# Nanobody substitutions against the autoproteolytic subunit of DNA polymerase V

The target was the autoproteolytic subunit of translesion error-prone DNA polymerase V from Oxalobacter.

Target sequence: MATVFPLPHTDSANSRIDLNDIFNIHKPSCFLLRVKGESMTGIGIFEGDTVVVDRSIPPRNSHIVVAAVNGRFLIRRLQKNRTTVRLLPENPAYRAIEPAQGEEMQVWGVVTACLKKLL

Starting nanobody, numbered sequentially along the chain: QVQLVESGGGLVQAGGSLKVSCAASGRIYRNYAMAWFRQAPGKEREFVSGIALGDYTYYADSVKGRFTISRDNTKNTVSLQMDSLKPEDTAVYYCAAGEVILDAPDYNVDFAYWGQGTQVTVSS

Backbone model:
């Protein structure tokens, strides 16, 4: 959304905040997923938070992603370079996850937002 | 609020095939998984198969290669095709649905909704 000039006006229609528009939640590629674990608390994602995940965004290094690892869905920071892919926690109590022989690891989608309910 | 209704149970001879289906009424959110559990007389309810987040399917070891789970998003149904049935597969089969949970240490899904079950009987 681009606003060219603020106008002195009584029309408040353009001041509405709609989270569906801001986060593109209605896109078929977007999912809302609840977090249970504590692997990402260092960047403010805690148990009970809801993340917005967009499957249309190509995963890139440093993105926060949802990944499927041996059938479990995890939230991690993607470390990706030419020769390696690792899933990094943001909590020192957790270890990085690397592809192991016989293990399936797939980035499922890119996390675009975290929604925290305070009440 | 979600209601789950199973259908397709019945009597079949060993080696035969049967398909059970689960129709969901009400609102199934896209982050939900659907699964089949079963319970034989005198036994605990056990996981059979599940489907989550579009394309991830899960199978108990005892049914791998014989059972195939599928989902029809246009009809809001999940089905379990059961081939090469054995008498040990005799049970009440329950459809379940629940929210996929990220990073949970011991589980992937919080199954909150359950159907009434459909009887599958496999005779010798």
């Amino acid at each position: 959304m681009a606003t060219v000039f603020p106008l002195p006006h009584t029309d408040s229609a353009n001041s509405r905040i709609d989270l569906n528009d801001i986060f593109n939640i209605h896109k078929p590629s977007c999912f809302l997923l609840r977090v249970k674990g504590e692997s990402m608390t260092g960047i403010g994602i805690f148990e009970g938070d809801t993340v917005v995940v967009d499957r249309s965004i190509p995963p890139r290094n440093s993105h926060i992603v949802v990944a499927a690892v041996n059938g479990r869905f995890l939230i991690r920071r993607l470390q990706k370079n030419r020769t390696t892919v690792r899933l990094l926690p943001e909590n020192p109590a957790y270890r990085a996850i690397e592809p192991a022989q016989g293990e399936e690891m797939q980035v499922w989608g890119v996390v675009t937002a975290c929604l925290k309910k305070l009440l | 609020q979600v209601q789950l209704v199973e259908s397709g149970g019945g009597l079949v001879q060993a080696g035969g095939s049967l398909k059970v289906s689960c129709a969901a009424s009400g609102r199934i959110y896209r982050n939900y998984a659907m699964a089949w559990f079963r319970q034989a007389p005198g036994k605990e309810r056990e996981f059979v198969s599940g489907i989550a987040l579009g394309d991830y399917t899960y199978y108990a070891d005892s049914v791998k290669g014989r059972f195939t789970i599928s989902r029809d998003n246009t009809k809001n149904t999940v089905s379990l095709q059961m081939d090469s049935l054995k008498p040990e597969d005799t049970a009440v089969y329950y459809c379940a649905a629940g929210e996929v949970i990220l990073d949970a240490p011991d589980y992937n899904v919080d199954f909150a909704y359950w159907g009434q079950g459909t009887q599958v009987t496999v005779s010798s």

All structures and binding effects were computed rather than measured, and may be mistaken.

## R30Y and L102I

Binder R30, in CDR1, hydrogen-bonded to the backbone of target P28 and C30. L102, in CDR3, lay against target L33, V35, V66 and F73 and paired its backbone with R34 and K36. In short, predicted binding was worse, and the starting design was retained. I102 preserved the leucine's contacts, while Y30 exchanged the arginine's hydrogen bonds for one to the target L32 backbone. That exchange may explain the decline, although neither substitution was tested alone.

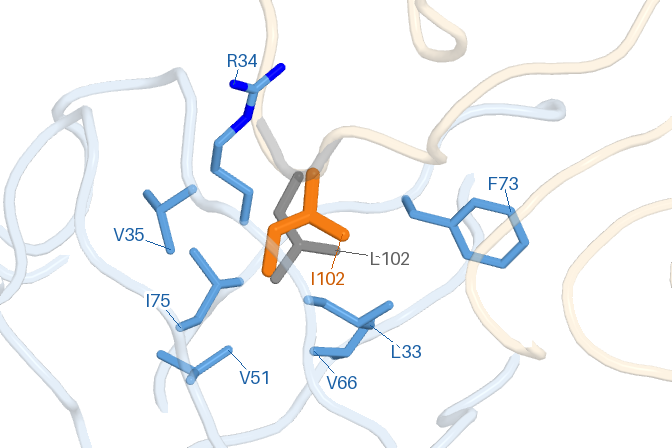
L102I with target L33, V35, V66 and F73, showing the old side chain in gray, the new one in orange and target residues in blue. Dashes in these pictures mark polar contacts in a single prediction; the text counts only contacts that most of the models share.

## L53P

Binder L53, in CDR2, rested against target L33, F73 and W108. The prediction for L53P was flat, and it was not adopted. Proline left L33 and F73 but met F31 and formed a backbone hydrogen bond to W108, so gains and losses may have balanced.

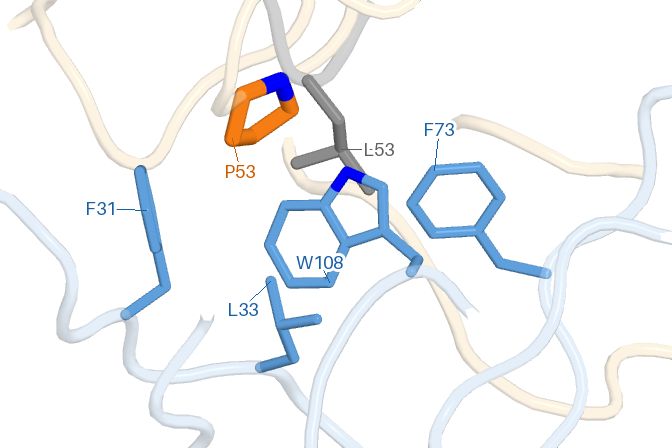
L53P with target F31, L33, F73 and W108.

## A104L and D106G

In CDR3, A104 touched target K36 and hydrogen-bonded through its backbone to R72, while D106 had no stable contact. The computed verdict was favorable, and this became the best design so far. L104 kept only the K36 contact, and G106 grazed R72. Binder L102, D103 and N108 gained contacts with target I75, L74 and F73, respectively. The loop may have settled differently, but neither substitution could be credited individually.

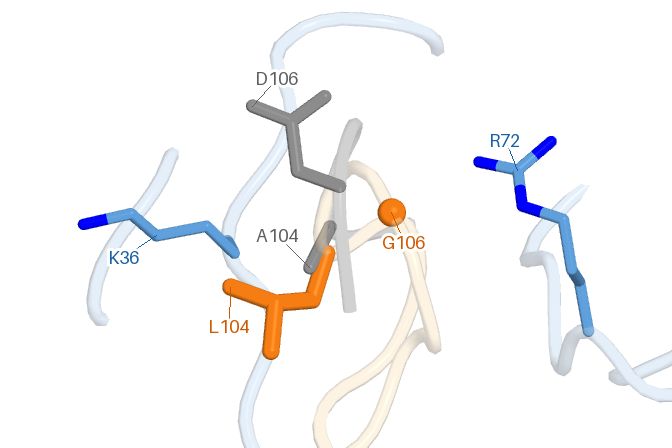
A104L and D106G with target K36 and R72.

## I101E and L104S

Binder I101 lay along target R34 and K36, and L104 also touched K36. The pair was predicted to bind worse than the best design so far and was dropped. Both new residues still reached K36, but E101 lost R34 and formed no salt bridge. Reduced contact with the long stems of these basic side chains may have contributed.

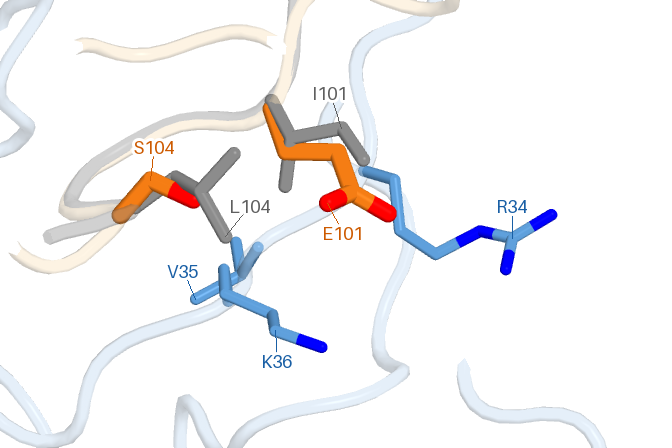
I101E and L104S with target R34, V35 and K36.

## N31M and Y58F

N31, in CDR1, only brushed target L32 and L33. Y58, in CDR2, touched target N70, G71 and E104 and hydrogen-bonded to the N70 backbone. Predicted binding fell sharply, and both substitutions were discarded. M31 made closer contact with L32 and L33, while F58 touched G71 and F73 and lost the hydrogen bond. Either a bulkier residue at 31 or the loss of N70 contact could have been responsible.

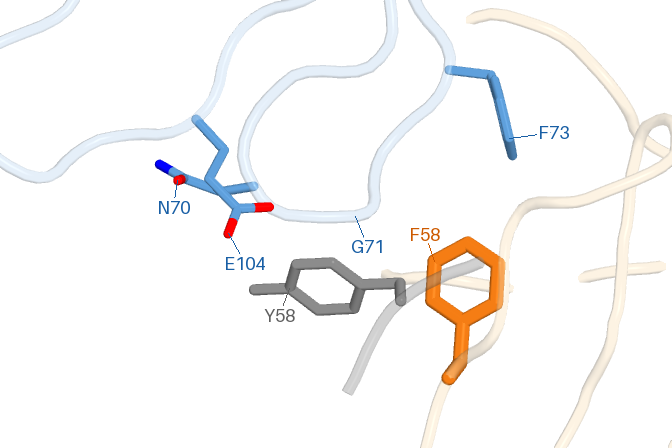
Y58F with target N70, G71, F73 and E104.

## Y58W

Binder Y58, with its hydrogen bond to target N70, was next replaced alone by tryptophan. The modelled outcome was favorable, and W58 joined the best design so far. It lay against target N70 and G71, while binder Y56 took up a hydrogen bond to the N70 backbone. The broad indole ring probably suited this loop, where glycine leaves the backbone exposed, and the tyrosine hydroxyl appeared dispensable.

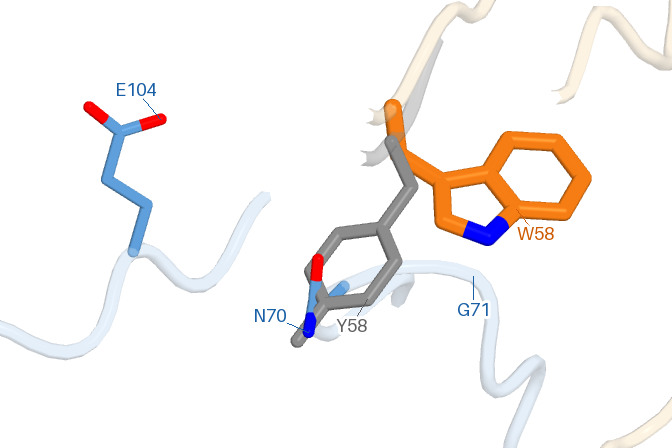
Y58W with target N70, G71 and E104.

## L102F

Binder L102 occupied the hydrophobic site formed by target L33, V35, V66, F73 and I75. In brief, phenylalanine was predicted to bind far worse, and leucine was kept. F102 retained these contacts and added L74, but lost the backbone hydrogen bonds to target R34 and K36. Binder D103 also lost its bond to the target I75 backbone. The ring was probably too large to fit without displacing the loop.

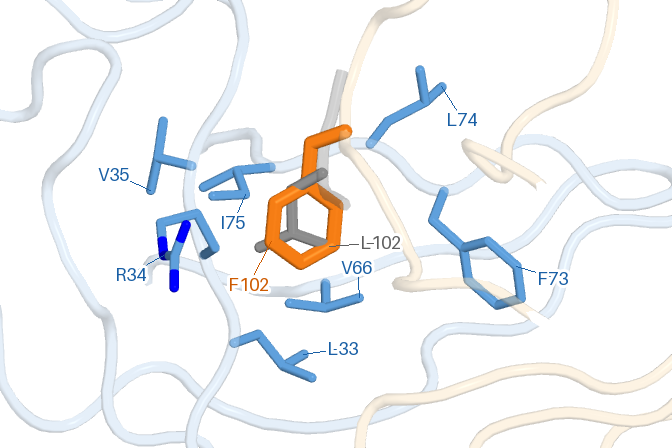
L102F with target L33, R34, V35, V66, F73, L74 and I75.

## D110E

D110, in CDR3, had no lasting contact with the target. Predicted binding stayed level, and the substitution was not kept. E110 likewise found no partner, as might be expected for a conservative change outside the interface.

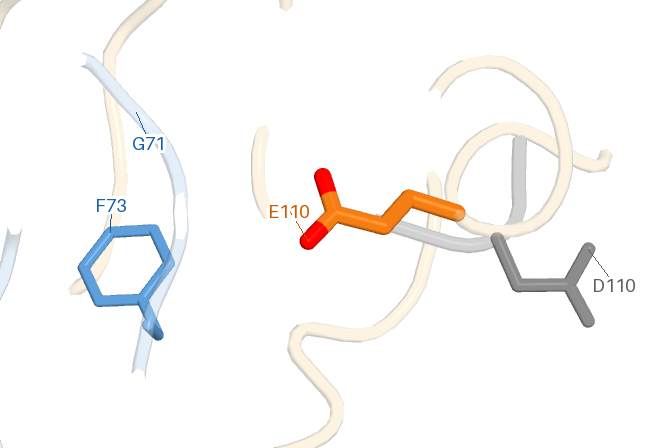
D110E with target G71 and F73.

## L53F and Y56D

In CDR2, L53 touched target L33, F73 and W108. Y56 covered target A68, G71 and F73 and hydrogen-bonded to the N70 and G71 backbone. The computed result was unfavorable, and the pair was rejected. F53 added target F31, while D56 traded the tyrosine's contacts for a salt bridge with R55 and a hydrogen bond to W108. Binder A52 and V100 also lost target F73, suggesting that the new polar bonds did not repay the lost cover over this ring.

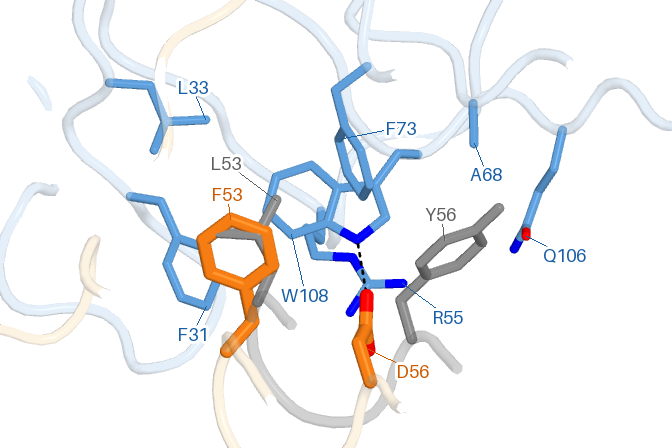
L53F and Y56D with target F31, L33, R55, A68, F73, Q106 and W108.

## L104E

Binder L104 rested against target K36. Glutamate was predicted to make little difference, and leucine stayed. E104 lost K36 and only skimmed target G37, E38 and Y94, which suggested that the leucine's own contact mattered little.

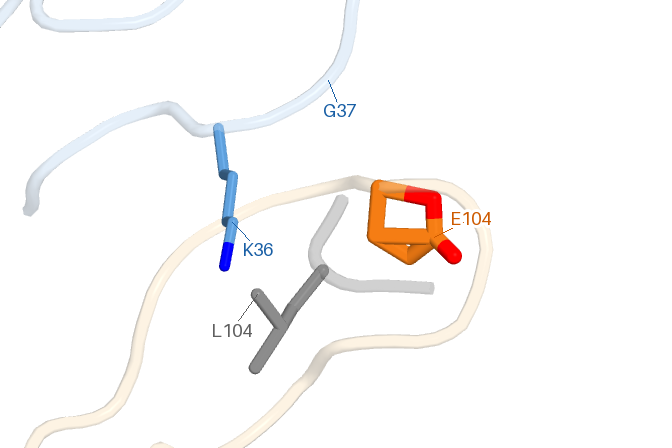
L104E with target K36 and G37.

## R30L and D55N

Binder R30 touched target P28 and F31 and bonded to the P28 and C30 backbone. D55, in CDR2, lightly touched target R55. Predicted binding went down, and neither substitution was retained. L30 kept only F31, and N55 had no stable partner. As with R30Y, losing the arginine's hydrogen bonds was a plausible cause, though removing a negative charge near target R55 may also have mattered.

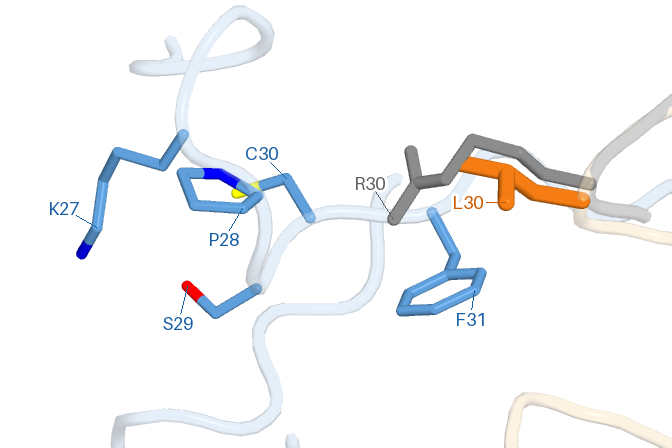
R30L with target K27, P28, S29, C30 and F31.

## G54E

G54, in CDR2, made only marginal contact with target F31. The modelled verdict was neutral, so glycine remained. E54 lay against F31 and formed a salt bridge with target R55, but binder Y56 lost its bond to target N70. An exposed salt bridge may gain little, because both charges must shed water.

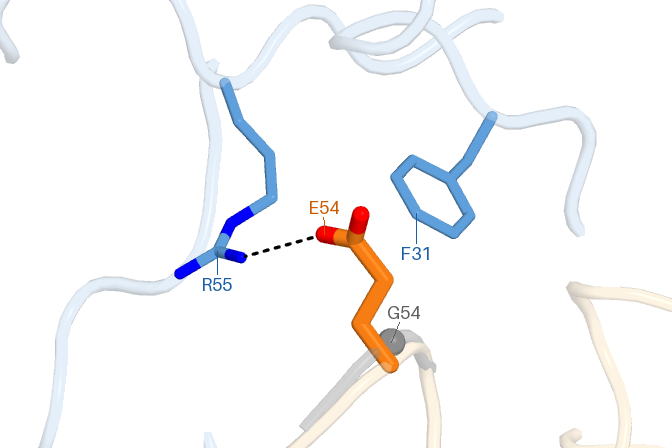
G54E with target F31 and R55.

## I101D and N108L

Binder I101 ran alongside target R34 and K36. N108, in CDR3, touched target R72 and F73 and hydrogen-bonded to the F73 backbone. Overall, predicted binding was about unchanged, and the pair was set aside. D101 kept the isoleucine's contacts and, unlike E101, formed a salt bridge with R34, while L108 retained only R72. The bridge may have offset the lost hydrogen bond.

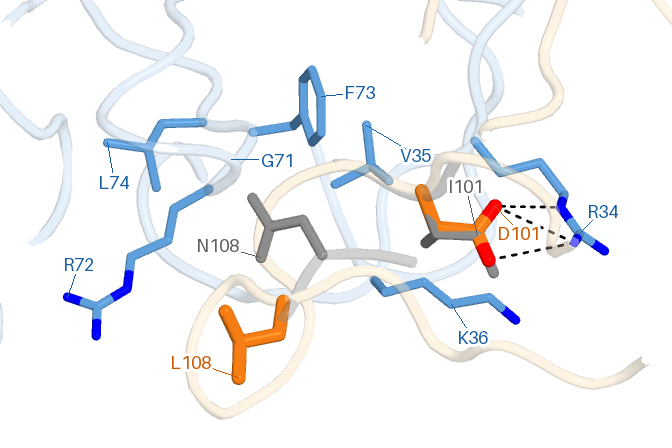
I101D and N108L with target R34, K36, R72 and F73.

## G106E

Binder G106 just grazed target R72. The prediction was again flat, and glycine was kept. E106 made no stable contact, so the earlier gain from A104L and D106G probably did not depend simply on removing a negative charge here.

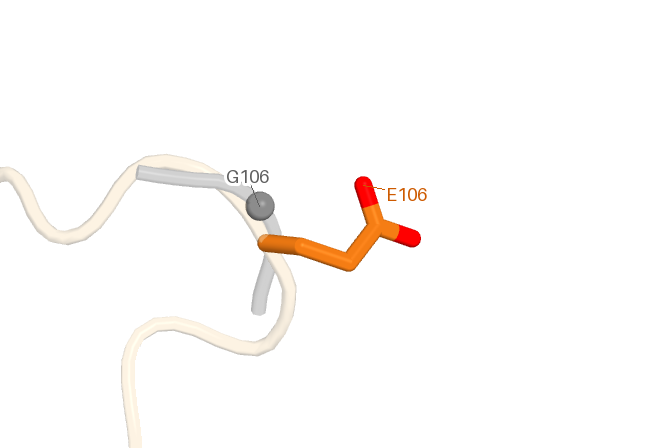
G106E, with no target residue close enough to be drawn.

## N108S

Binder N108, which contacted target R72 and F73, was replaced alone by serine. The computed outcome was favorable, and this became the best design so far. S108 lost R72 but still touched F73 and bonded to its backbone, while binder I101 gained target V35 and D103 gained L74. The shorter side chain may have let CDR3 sit closer while preserving the hydrogen bond.

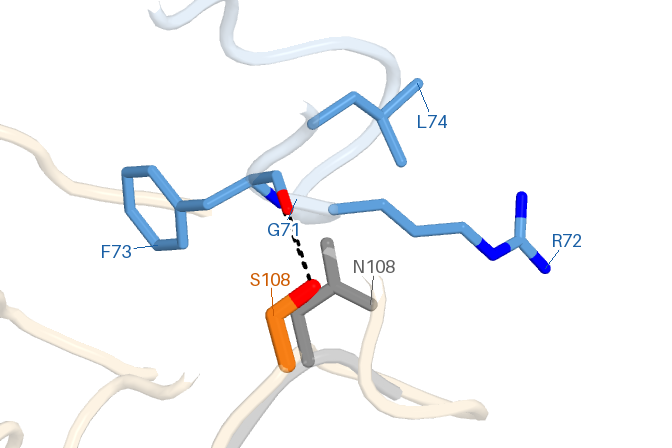
N108S with target G71, R72, F73 and L74.

## Final design

The best design overall carried Y58W, A104L, D106G and N108S. It was predicted to bind far better than the starting nanobody, with a confidently modelled interface.

Final sequence: QVQLVESGGGLVQAGGSLKVSCAASGRIYRNYAMAWFRQAPGKEREFVSGIALGDYTWYADSVKGRFTISRDNTKNTVSLQMDSLKPEDTAVYYCAAGEVILDLPGYSVDFAYWGQGTQVTVSS

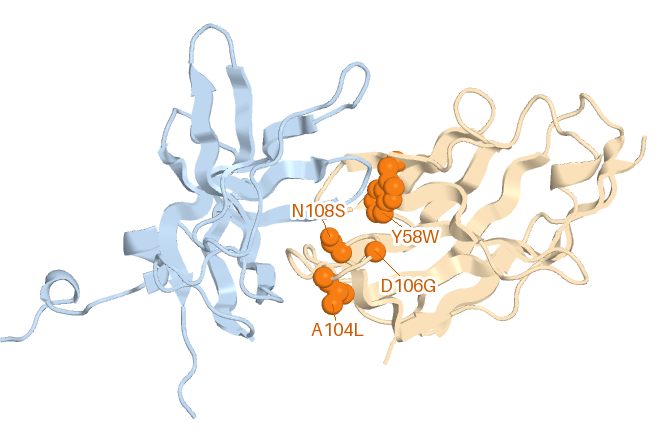
The final complex, with the target in pale blue, the binder in pale orange and side chains that differ from the start as orange spheres.

## What the predictions favored

The interface centered on CDR3. The predictions favored leucine at binder 102, filling the site around target L33, V35, V66, F73 and I75 while keeping its backbone paired with R34 and K36. Binder D103 bonded to target S39, F73, I75 and R76, and E99 formed a salt bridge with R34, although neither was varied. A small polar residue at binder 108 suited the target F73 backbone.

In CDR2, aromatic Y56 and W58 covered target G71 and F73, and nonpolar L53 met F31, L33, F73 and W108. In CDR1, the results were consistent with keeping arginine at 30 to bond with the target P28 and C30 backbone.

The clearest substitution to avoid was phenylalanine at binder 102. Designs that replaced R30 or Y56, or that combined N31M with Y58F or I101E with L104S, were also disfavored, though these changes were only tested in pairs. Glutamate at binder 54, 104, 106 or 110 was tolerated but brought no predicted gain.